# A nanobody against the helix and strand of a Roadblock/LAMTOR2 domain

How does a binder grip a surface where charged, polar and oily groups lie side by side? The target, a bacterial Roadblock/LAMTOR2 domain-containing protein, presents a helix that mixes acids and amides with aliphatic side chains, next to a strand bearing a lysine. Covering the oily parts is favorable, but each polar group stripped of its water needs a new partner.

Target sequence: MYDTEQLNAIDNAILEHLIGAGIDHVIFMDLSGNAIAKHSNGKTDLDATSFAALAAGNFAAVDAMARLVGESEFSLLFHKGEKLSIHFSKVTEDTLLISMFGKNISLGLVRLKVAETIEEINRVLS

Starting nanobody: EVQLLESGGGEVQPGGSLRLSCAASGFTLSDYRVHWYRQAPGKQREWVSTITSGGTKIYAESVKGRFTISRDNAKNTLYLQMSSLRAEDTAVYYCAREERERDFEIVWGQGTLVTVKP

Structure prediction before any mutation:
């Protein structure tokens, strides 16, 4: 359970580092697909509730696959589309940060901004 | 009915200043996280600034040091003071209210156009 101050700090970090860098949609969620925070660039056709549920399932399947081949986890989970891409990152043991972005920003910059965001979120939660 | 109405847009020279206003009705502005966004023609909408219910102000890097968000709780009005304006600041500016308890619903204003002549 997150208190109001923690939730506000998480929202601020996502807005400042990710949305402000040109990422289209960001969802911070638990492993069951329940959104803790979500932000967008303000226009979306995305059904965020359905998307979060599918993303949780996708992560769980990939996580199980990693263990089958003898890995504790994969270091990069990334889906590249023609127009949009999706980056997954684990933030805590039980939470994910999902970033959806277009051609206006590179994966390299997204990974950098996500790392900054994760560091700040973990500071707030500690 | 929750409504947000922006005003104060117009034409300005590079280096000039404008103050945008967003009159809120149907809710108490200071109880919410409220934002400014902007959208240039043919581009994605982008976040500009936020003020939290507690009064914390945050800014996109592209406007930090040039724009100031504020609110007047007595008038239930959000402001964006813009200075050192540049051509890339040309956009329709929107205020927005976020409500976490309703699945992060965003209520948008109608927008006000800011044009910085090249």
């Amino acid at each position: 359970m997150y208190d109001t101050e923690q939730l506000n700090a998480i929202d601020n970090a996502i807005l400042e580092h990710l949305i402000g860098a040109g990422i289209d949609h960001v969802i911070f969620m638990d492993l069951s697909g329940n959104a803790i925070a979500k932000h967008s660039n303000g226009k979306t056709d995305l059904d965020a509730t359905s998307f979060a549920a599918l993303a949780a399932g996708n992560f769980a399947a990939v996580d199980a696959m990693a263990r089958l081949v003898g890995e504790s986890e994969f270091s990069l989970l990334f889906h590249k589309g023609e127009k949009l891409s999706i980056h997954f990152s684990k933030v805590t043991e039980d939470t994910l940060l999902i970033s959806m972005f277009g051609k206006n920003i590179s994966l390299g910059l997204v990974r950098l901004k996500v790392a900054e965001t994760i560091e700040e979120i973990n500071r707030v939660l500690s | 009915e929750v409504q947000l109405l922006e005003s104060g847009g117009g034409e300005v020279q590079p280096g000039g200043s404008l103050r945008l206003s967003c009159a809120a009705s149907g809710f108490t502005l200071s109880d919410y996280r409220v934002h400014w966004y902007r959208q240039a023609p043919g581009k994605q909408r982008e976040w500009v600034s936020t003020i939290t219910s507690g009064g914390t102000k945050i800014y996109a890097e592209s406007v930090k040091g040039r724009f100031t968000i504020s609110r007047d709780n007595a008038k239930n009005t959000l402001y964006l003071q813009m200075s050192s304006l540049r051509a890339e600041d040309t956009a329709v500016y929107y205020c927005a209210r976020e409500e976490r308890e309703r699945d992060f619903e965003i209520v948008w204003g109608q927008g006000t156009l800011v044009t910085v002549k090249p």

Residues are numbered sequentially along each chain, without an antibody numbering scheme. All structures and outcomes here come from computation, with nothing measured at the bench. Each mutant is made from, and compared with, the working design, meaning the best one so far.

## Charged residues of CDR3 and CDR1

Problem: What does E99D/D103K do, shortening one CDR3 acid and reversing the charge of another?

Solution: Predicted affinity rises, and both edits enter the working design. Position 99 has no steady contact either way. Asp103 had a salt bridge to target Lys38 and hydrogen bonds to Lys38 and Thr49, whereas Lys103 only grazes Thr49. The framework contacts shift too, with binder Arg45 and Trp47 gaining backbone hydrogen bonds to target Gly42 and Asn41. The edited residues' own contacts do not explain the gain.

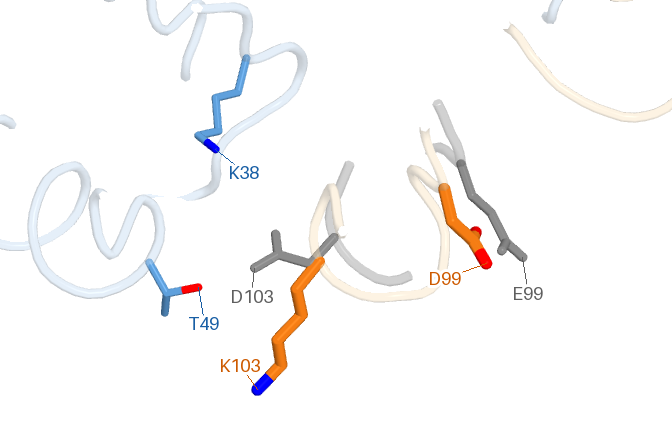
E99D/D103K near target Lys38 and Thr49, with old side chains gray, new ones orange and target residues blue. Throughout, dashed lines are the polar contacts of just the one model drawn; the text follows the consensus of the predictions, so the two can differ.

Problem: How does the binder fare with two aliphatic replacements in CDR3, E98V/R100L?

Solution: It is a far poorer predicted binder, and neither edit is kept. Glu98 sat near the like-charged target Asp11. Arg100 formed a salt bridge with that acid, lay against target Leu7 and hydrogen-bonded to the Ile36 backbone. Losing these contacts probably outweighs any relief of repulsion, but the mutant cannot be placed reliably on the target.

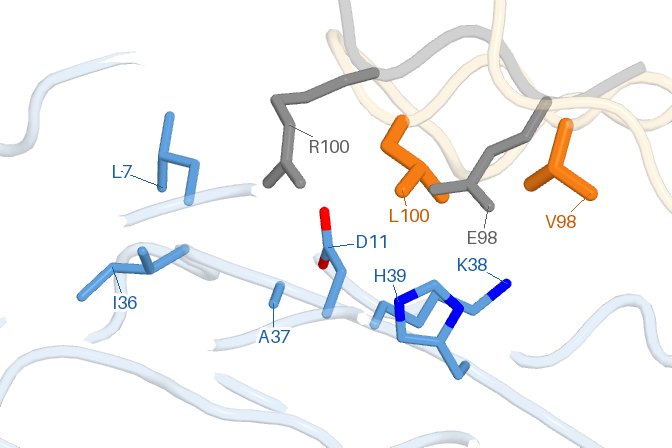
E98V/R100L laid onto the earlier design's pose, with target Leu7, Asp11 and Ile36 to His39.

Problem: What follows from R33Y/R100Y, which puts tyrosines in CDR1 and CDR3?

Solution: Predicted affinity falls steeply, so both arginines stay. Each paired with target Asp11, and Arg33 also hydrogen-bonded to target Asn8 and Asn12. Neutral tyrosines cannot balance the acid's charge, a plausible cause, although no dependable arrangement of this complex emerges.

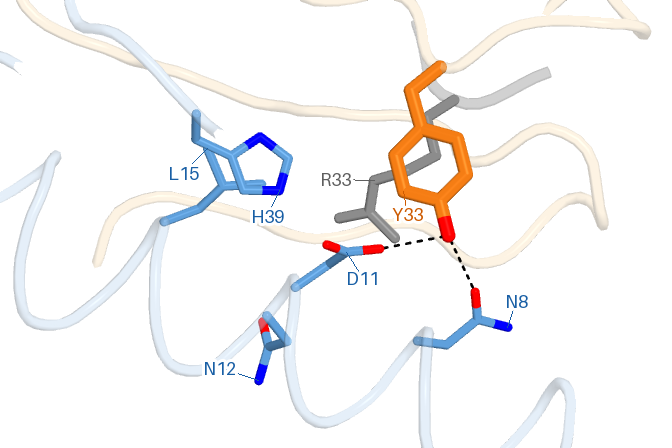
R33Y with target Asn8, Asp11, Asn12, Leu15 and His39.

Problem: What happens when K103D returns an acid to CDR3?

Solution: The edit is predicted to stabilize the complex and is carried forward. Where lysine skimmed target Thr49, Asp103 pairs with target Lys38, and binder Tyr37 and Trp108 regain contact with the target's Asn41 and Gly42. An acid presumably suits the neighborhood of Lys38 better than another positive charge. The working design now differs from the start only by E99D, so that edit appears helpful despite making no steady contact.

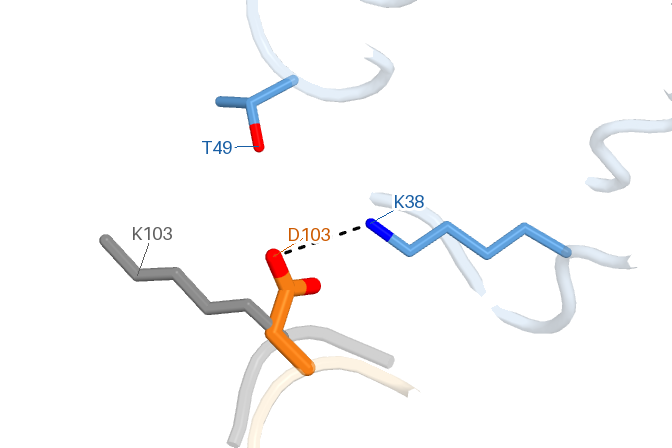
K103D beside target Lys38 and Thr49.

## CDR2 at the helix, CDR3 across helix and strand

Problem: How do the CDR2 edits T52D/Y59F affect the complex?

Solution: They are predicted to boost binding, and both join the working design. Thr52 hardly reached target Asn12, but Asp52 hydrogen-bonds to it and rests against Asn8, which gains a hydrogen bond from binder Ser53. Position 59 only brushes target Glu16 with either ring. A carboxylate readily accepts hydrogen bonds from amides, which suggests a role for Asp52, though this mutant does not separate the edits.

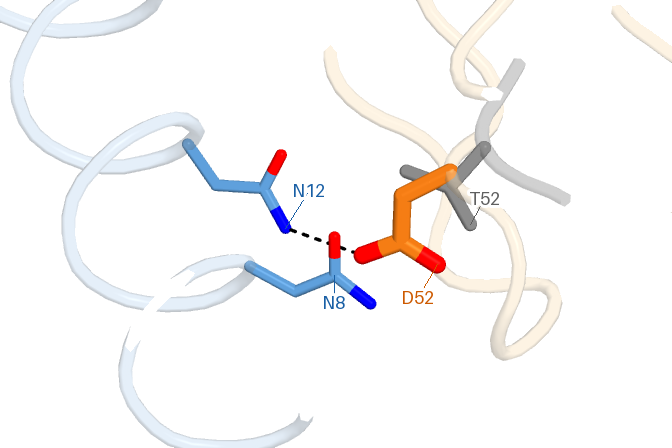
T52D beside target Asn8 and Asn12.

Problem: What comes of I58M/F104S, with a flexible chain in CDR2 and a small polar one in CDR3?

Solution: Predicted affinity falls, and the pair is set aside. Met58 keeps isoleucine's contacts with target Asn12 and Leu15 but loses Glu16. Phe104 covered target Ala35 through Lys38, while serine holds on to none of them. Uncovering that stretch is a likely cost, though methionine may contribute.

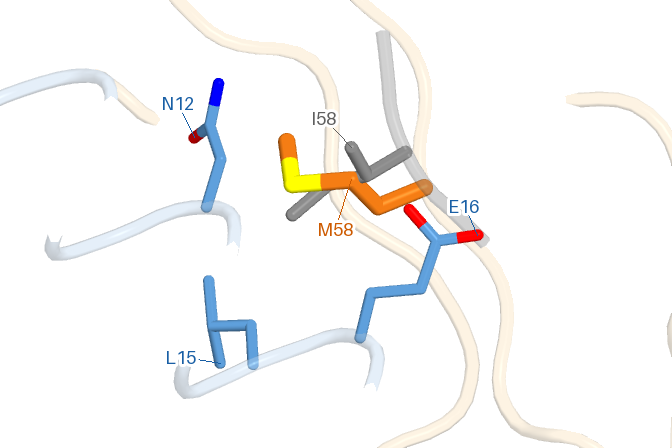
I58M against target Asn12, Leu15 and Glu16.

Problem: What is the effect of F104I alone, an exchange of one hydrophobic residue for another?

Solution: It is predicted to destabilize the complex greatly, so Phe104 stays. Isoleucine makes no lasting contact with the strand that the ring covered. Binder Asp103 also loses target Lys38, Arg100 loses target Leu7, and Gln44 loses target Asp24. Hydrophobicity alone seems insufficient, perhaps because a branched chain lacks the ring's reach and flat face.

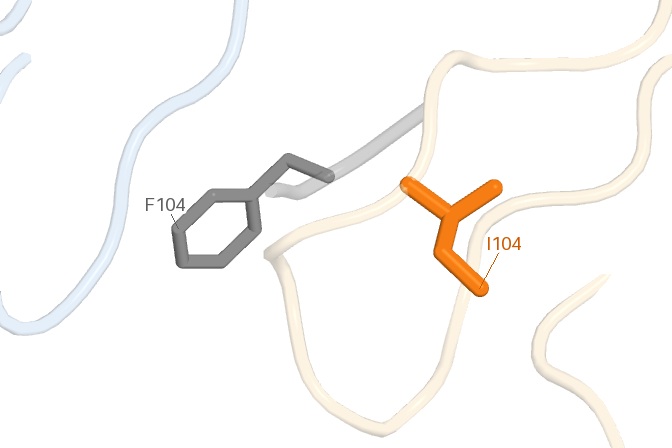
F104I, with the old binder laid onto the new pose.

Problem: How does R100Y behave as a single edit in CDR3?

Solution: This mutant is a much poorer predicted binder and is dropped. Tyrosine hydrogen-bonds to target Asp11, but arginine's salt bridge and its contacts with target Leu7 and the Ile36 backbone are gone. One neutral hydrogen bond apparently cannot replace a long, charged side chain that links helix and strand.

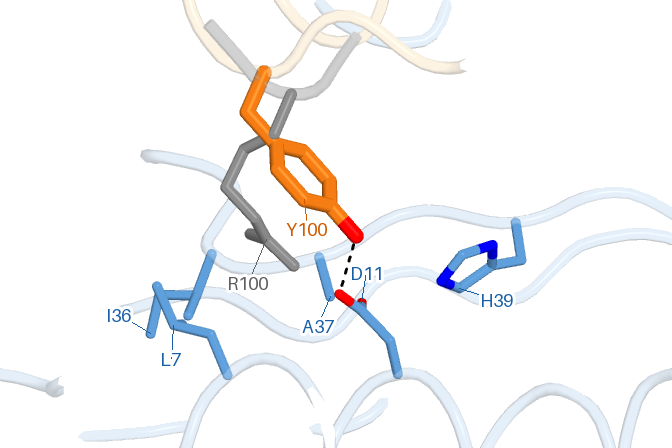
R100Y among target Leu7, Asp11, Ile36, Ala37 and His39.

Problem: What does S53Q/I58K do, bringing an amide and a positive charge to CDR2?

Solution: Predicted affinity is about level, and the working design stands. Gln53 hydrogen-bonds to target Asn8 as serine did. Lys58 gives up isoleucine's contact with target Leu15, keeps Asn12 and Glu16, and adds a salt bridge to the latter. The ion pair may roughly repay the lost hydrophobic contact.

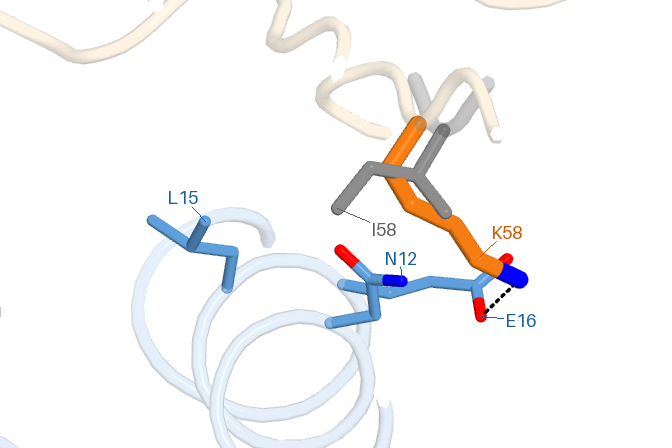
I58K with target Asn12, Leu15 and Glu16.

Problem: What if D52G removes a CDR2 side chain?

Solution: The edit is predicted to diminish binding, so Asp52 remains. Glycine loses the contacts with target Asn8 and Asn12, and binder Ser53 no longer bonds to Asn8. This supports the idea that aspartate both engages the helix and positions its neighbor, although glycine's flexibility could also matter.

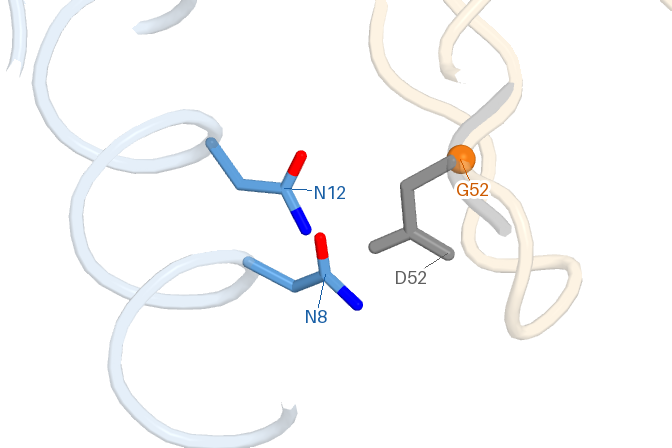
D52G near target Asn8 and Asn12.

## The strand around target Lys38

Problem: How does F59N/F104D fare, replacing rings in CDR2 and CDR3 with polar groups?

Solution: Predicted affinity falls sharply, and both rings are retained. Asn59, like phenylalanine, scarcely meets target Glu16. Asp104 forms a salt bridge with target Lys38 but gives up the broad contact from Ala35 to Lys38. The charge pair seems a poor substitute for that cover, though an effect of Asn59 cannot be excluded.

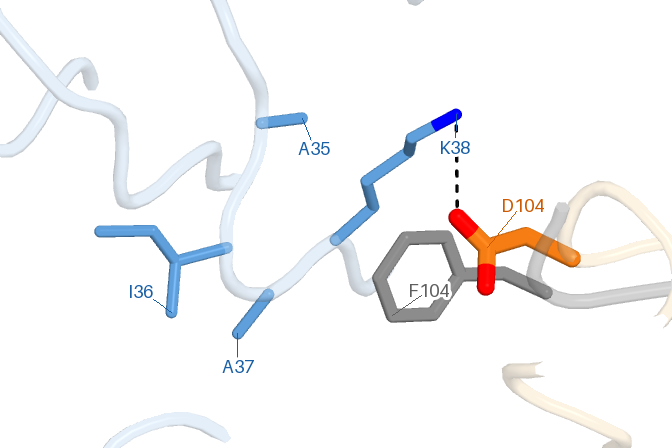
F104D with target Ala35, Ile36, Ala37 and Lys38.

Problem: What results from R100H/F104M, both in CDR3?

Solution: The mutant is a poorer predicted binder and is not kept. Met104 reaches target Ala37 and Lys38, only part of the ring's footprint, and binder Asp103 loses its salt bridge. His100 has no steady contact, but binder Arg102 takes over target Leu7, Asp11 and the Ile36 backbone. This stand-in may cushion the loss, and it suggests that the site favors arginine.

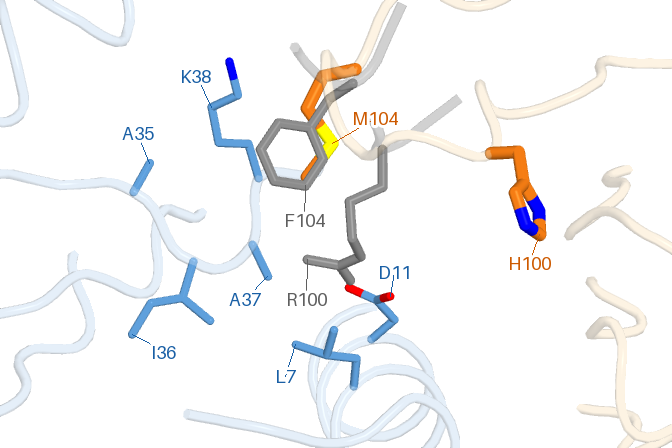
R100H/F104M with target Leu7, Asp11 and Ala35 to Lys38.

Problem: What about the longer acid in CDR3, F104E, on its own?

Solution: It is predicted to destabilize the complex, and the working design is unchanged. Glu104 keeps none of the ring's contacts along the strand. Binder Arg100 lets go of target Leu7 and Asp11, and Arg102 again steps in. Phe104 may therefore help set the shape of CDR3 as well as cover the target.

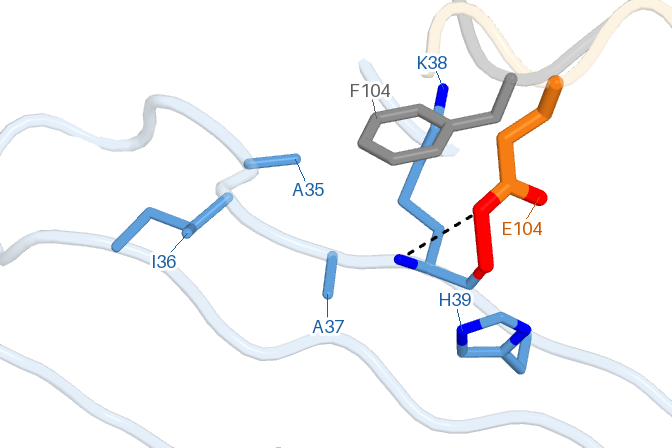
F104E beside target Ala35 through His39.

Problem: What happens when E101S/D103G takes two acids out of CDR3?

Solution: Predicted affinity hardly moves, and the edits are not adopted. Position 101 has no steady partner before or after, while Gly103 trades the salt bridge with target Lys38 for a glancing contact. That bridge thus looks dispensable, and the earlier gain from K103D may owe more to removing lysine than to adding aspartate.

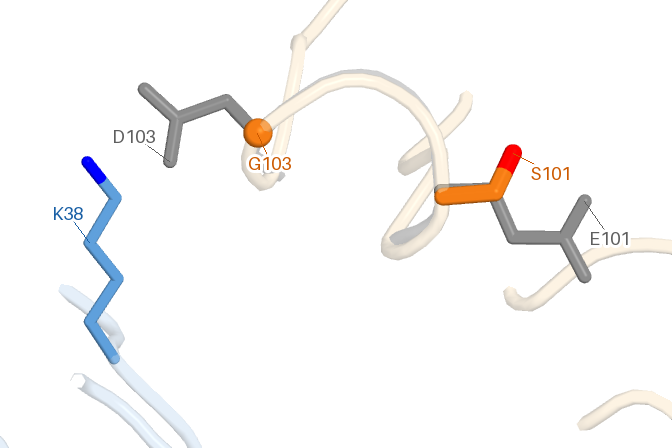
E101S/D103G near target Lys38.

## The helix around target Asn8 and Asp11

Problem: How does R33N, a short neutral amide in CDR1, compare?

Solution: It is about as good a predicted binder, and the working design keeps Arg33. Asn33 retains a hydrogen bond to target Asn8 but loses Asn12 and the salt bridge with Asp11. Binder Arg100 still pairs with Asp11 and gains a bond to Asn8, which may explain why a second arginine can be spared.

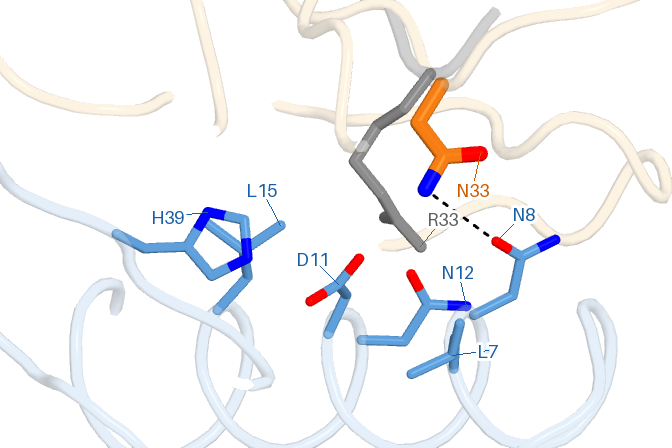
R33N among target Leu7, Asn8, Asp11, Asn12, Leu15 and His39.

Problem: What does S53N change in CDR2?

Solution: Predicted affinity is essentially unchanged, so Ser53 stays. Asparagine hydrogen-bonds to target Asn8, as serine and glutamine do. The position seems to accept polar side chains of several lengths.

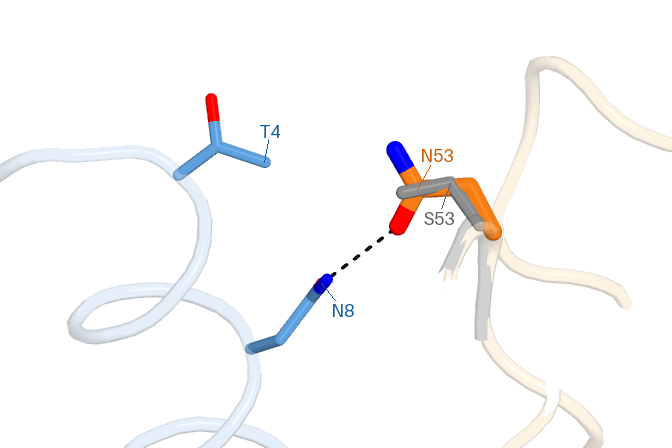
S53N beside target Thr4 and Asn8.

Problem: What is the result of H35D/R100G, with an acid in CDR1 and a glycine in CDR3?

Solution: The pair is predicted to diminish binding severely and is discarded. Binder His35 lightly touched target Leu15, and Asp35 has no steady partner. Gly100 loses all of arginine's contacts. Binder Arg102 pairs with target Asp11, but this time without picking up Leu7 or Ile36. The incomplete replacement may account for the loss, though the added acid could share the blame.

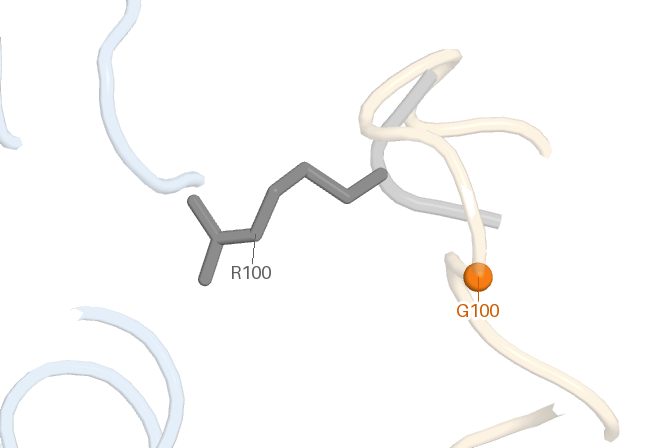
R100G, with the old binder laid onto the new pose.

## The whole interface

The best design overall carries T52D/Y59F/E99D. It is a far better predicted binder than the start, and its interface is modelled with confidence.

Final nanobody: EVQLLESGGGEVQPGGSLRLSCAASGFTLSDYRVHWYRQAPGKQREWVSTIDSGGTKIFAESVKGRFTISRDNAKNTLYLQMSSLRAEDTAVYYCAREDRERDFEIVWGQGTLVTVKP

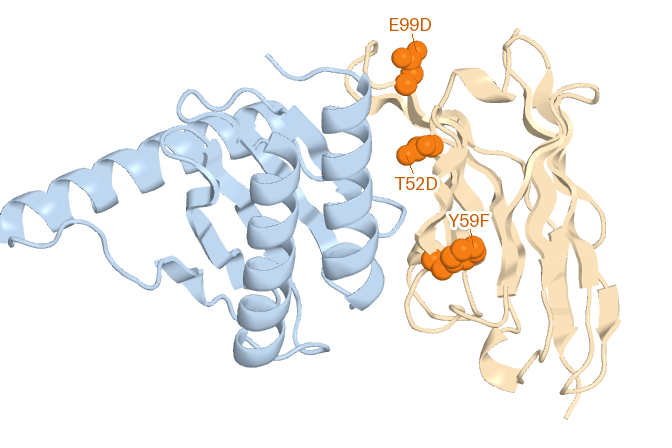
The final complex, with the target pale blue, the binder pale orange and side chains that differ from the start shown as orange spheres.

The predictions favor two anchors in CDR3. Arginine at position 100 pairs with target Asp11 while reaching Leu7 and the Ile36 backbone, and phenylalanine at 104 covers target Ala35 through Lys38. In CDR2 they favor aspartate at 52, facing target Asn8 and Asn12, and accept several hydrogen-bonding side chains at 53. They also prefer aspartate to glutamate at 99, for reasons the contacts do not show. Framework Trp47 covers target Leu15 and Ile19, but no mutant tests its importance.

There appears to be room for asparagine at binder position 33 and, judging from paired edits, lysine at 58 and glycine at 103. The predictions argue against glycine at 52, lysine at 103 and, above all, replacing Arg100 or Phe104, even with a residue that offers a hydrogen bond or salt bridge of its own.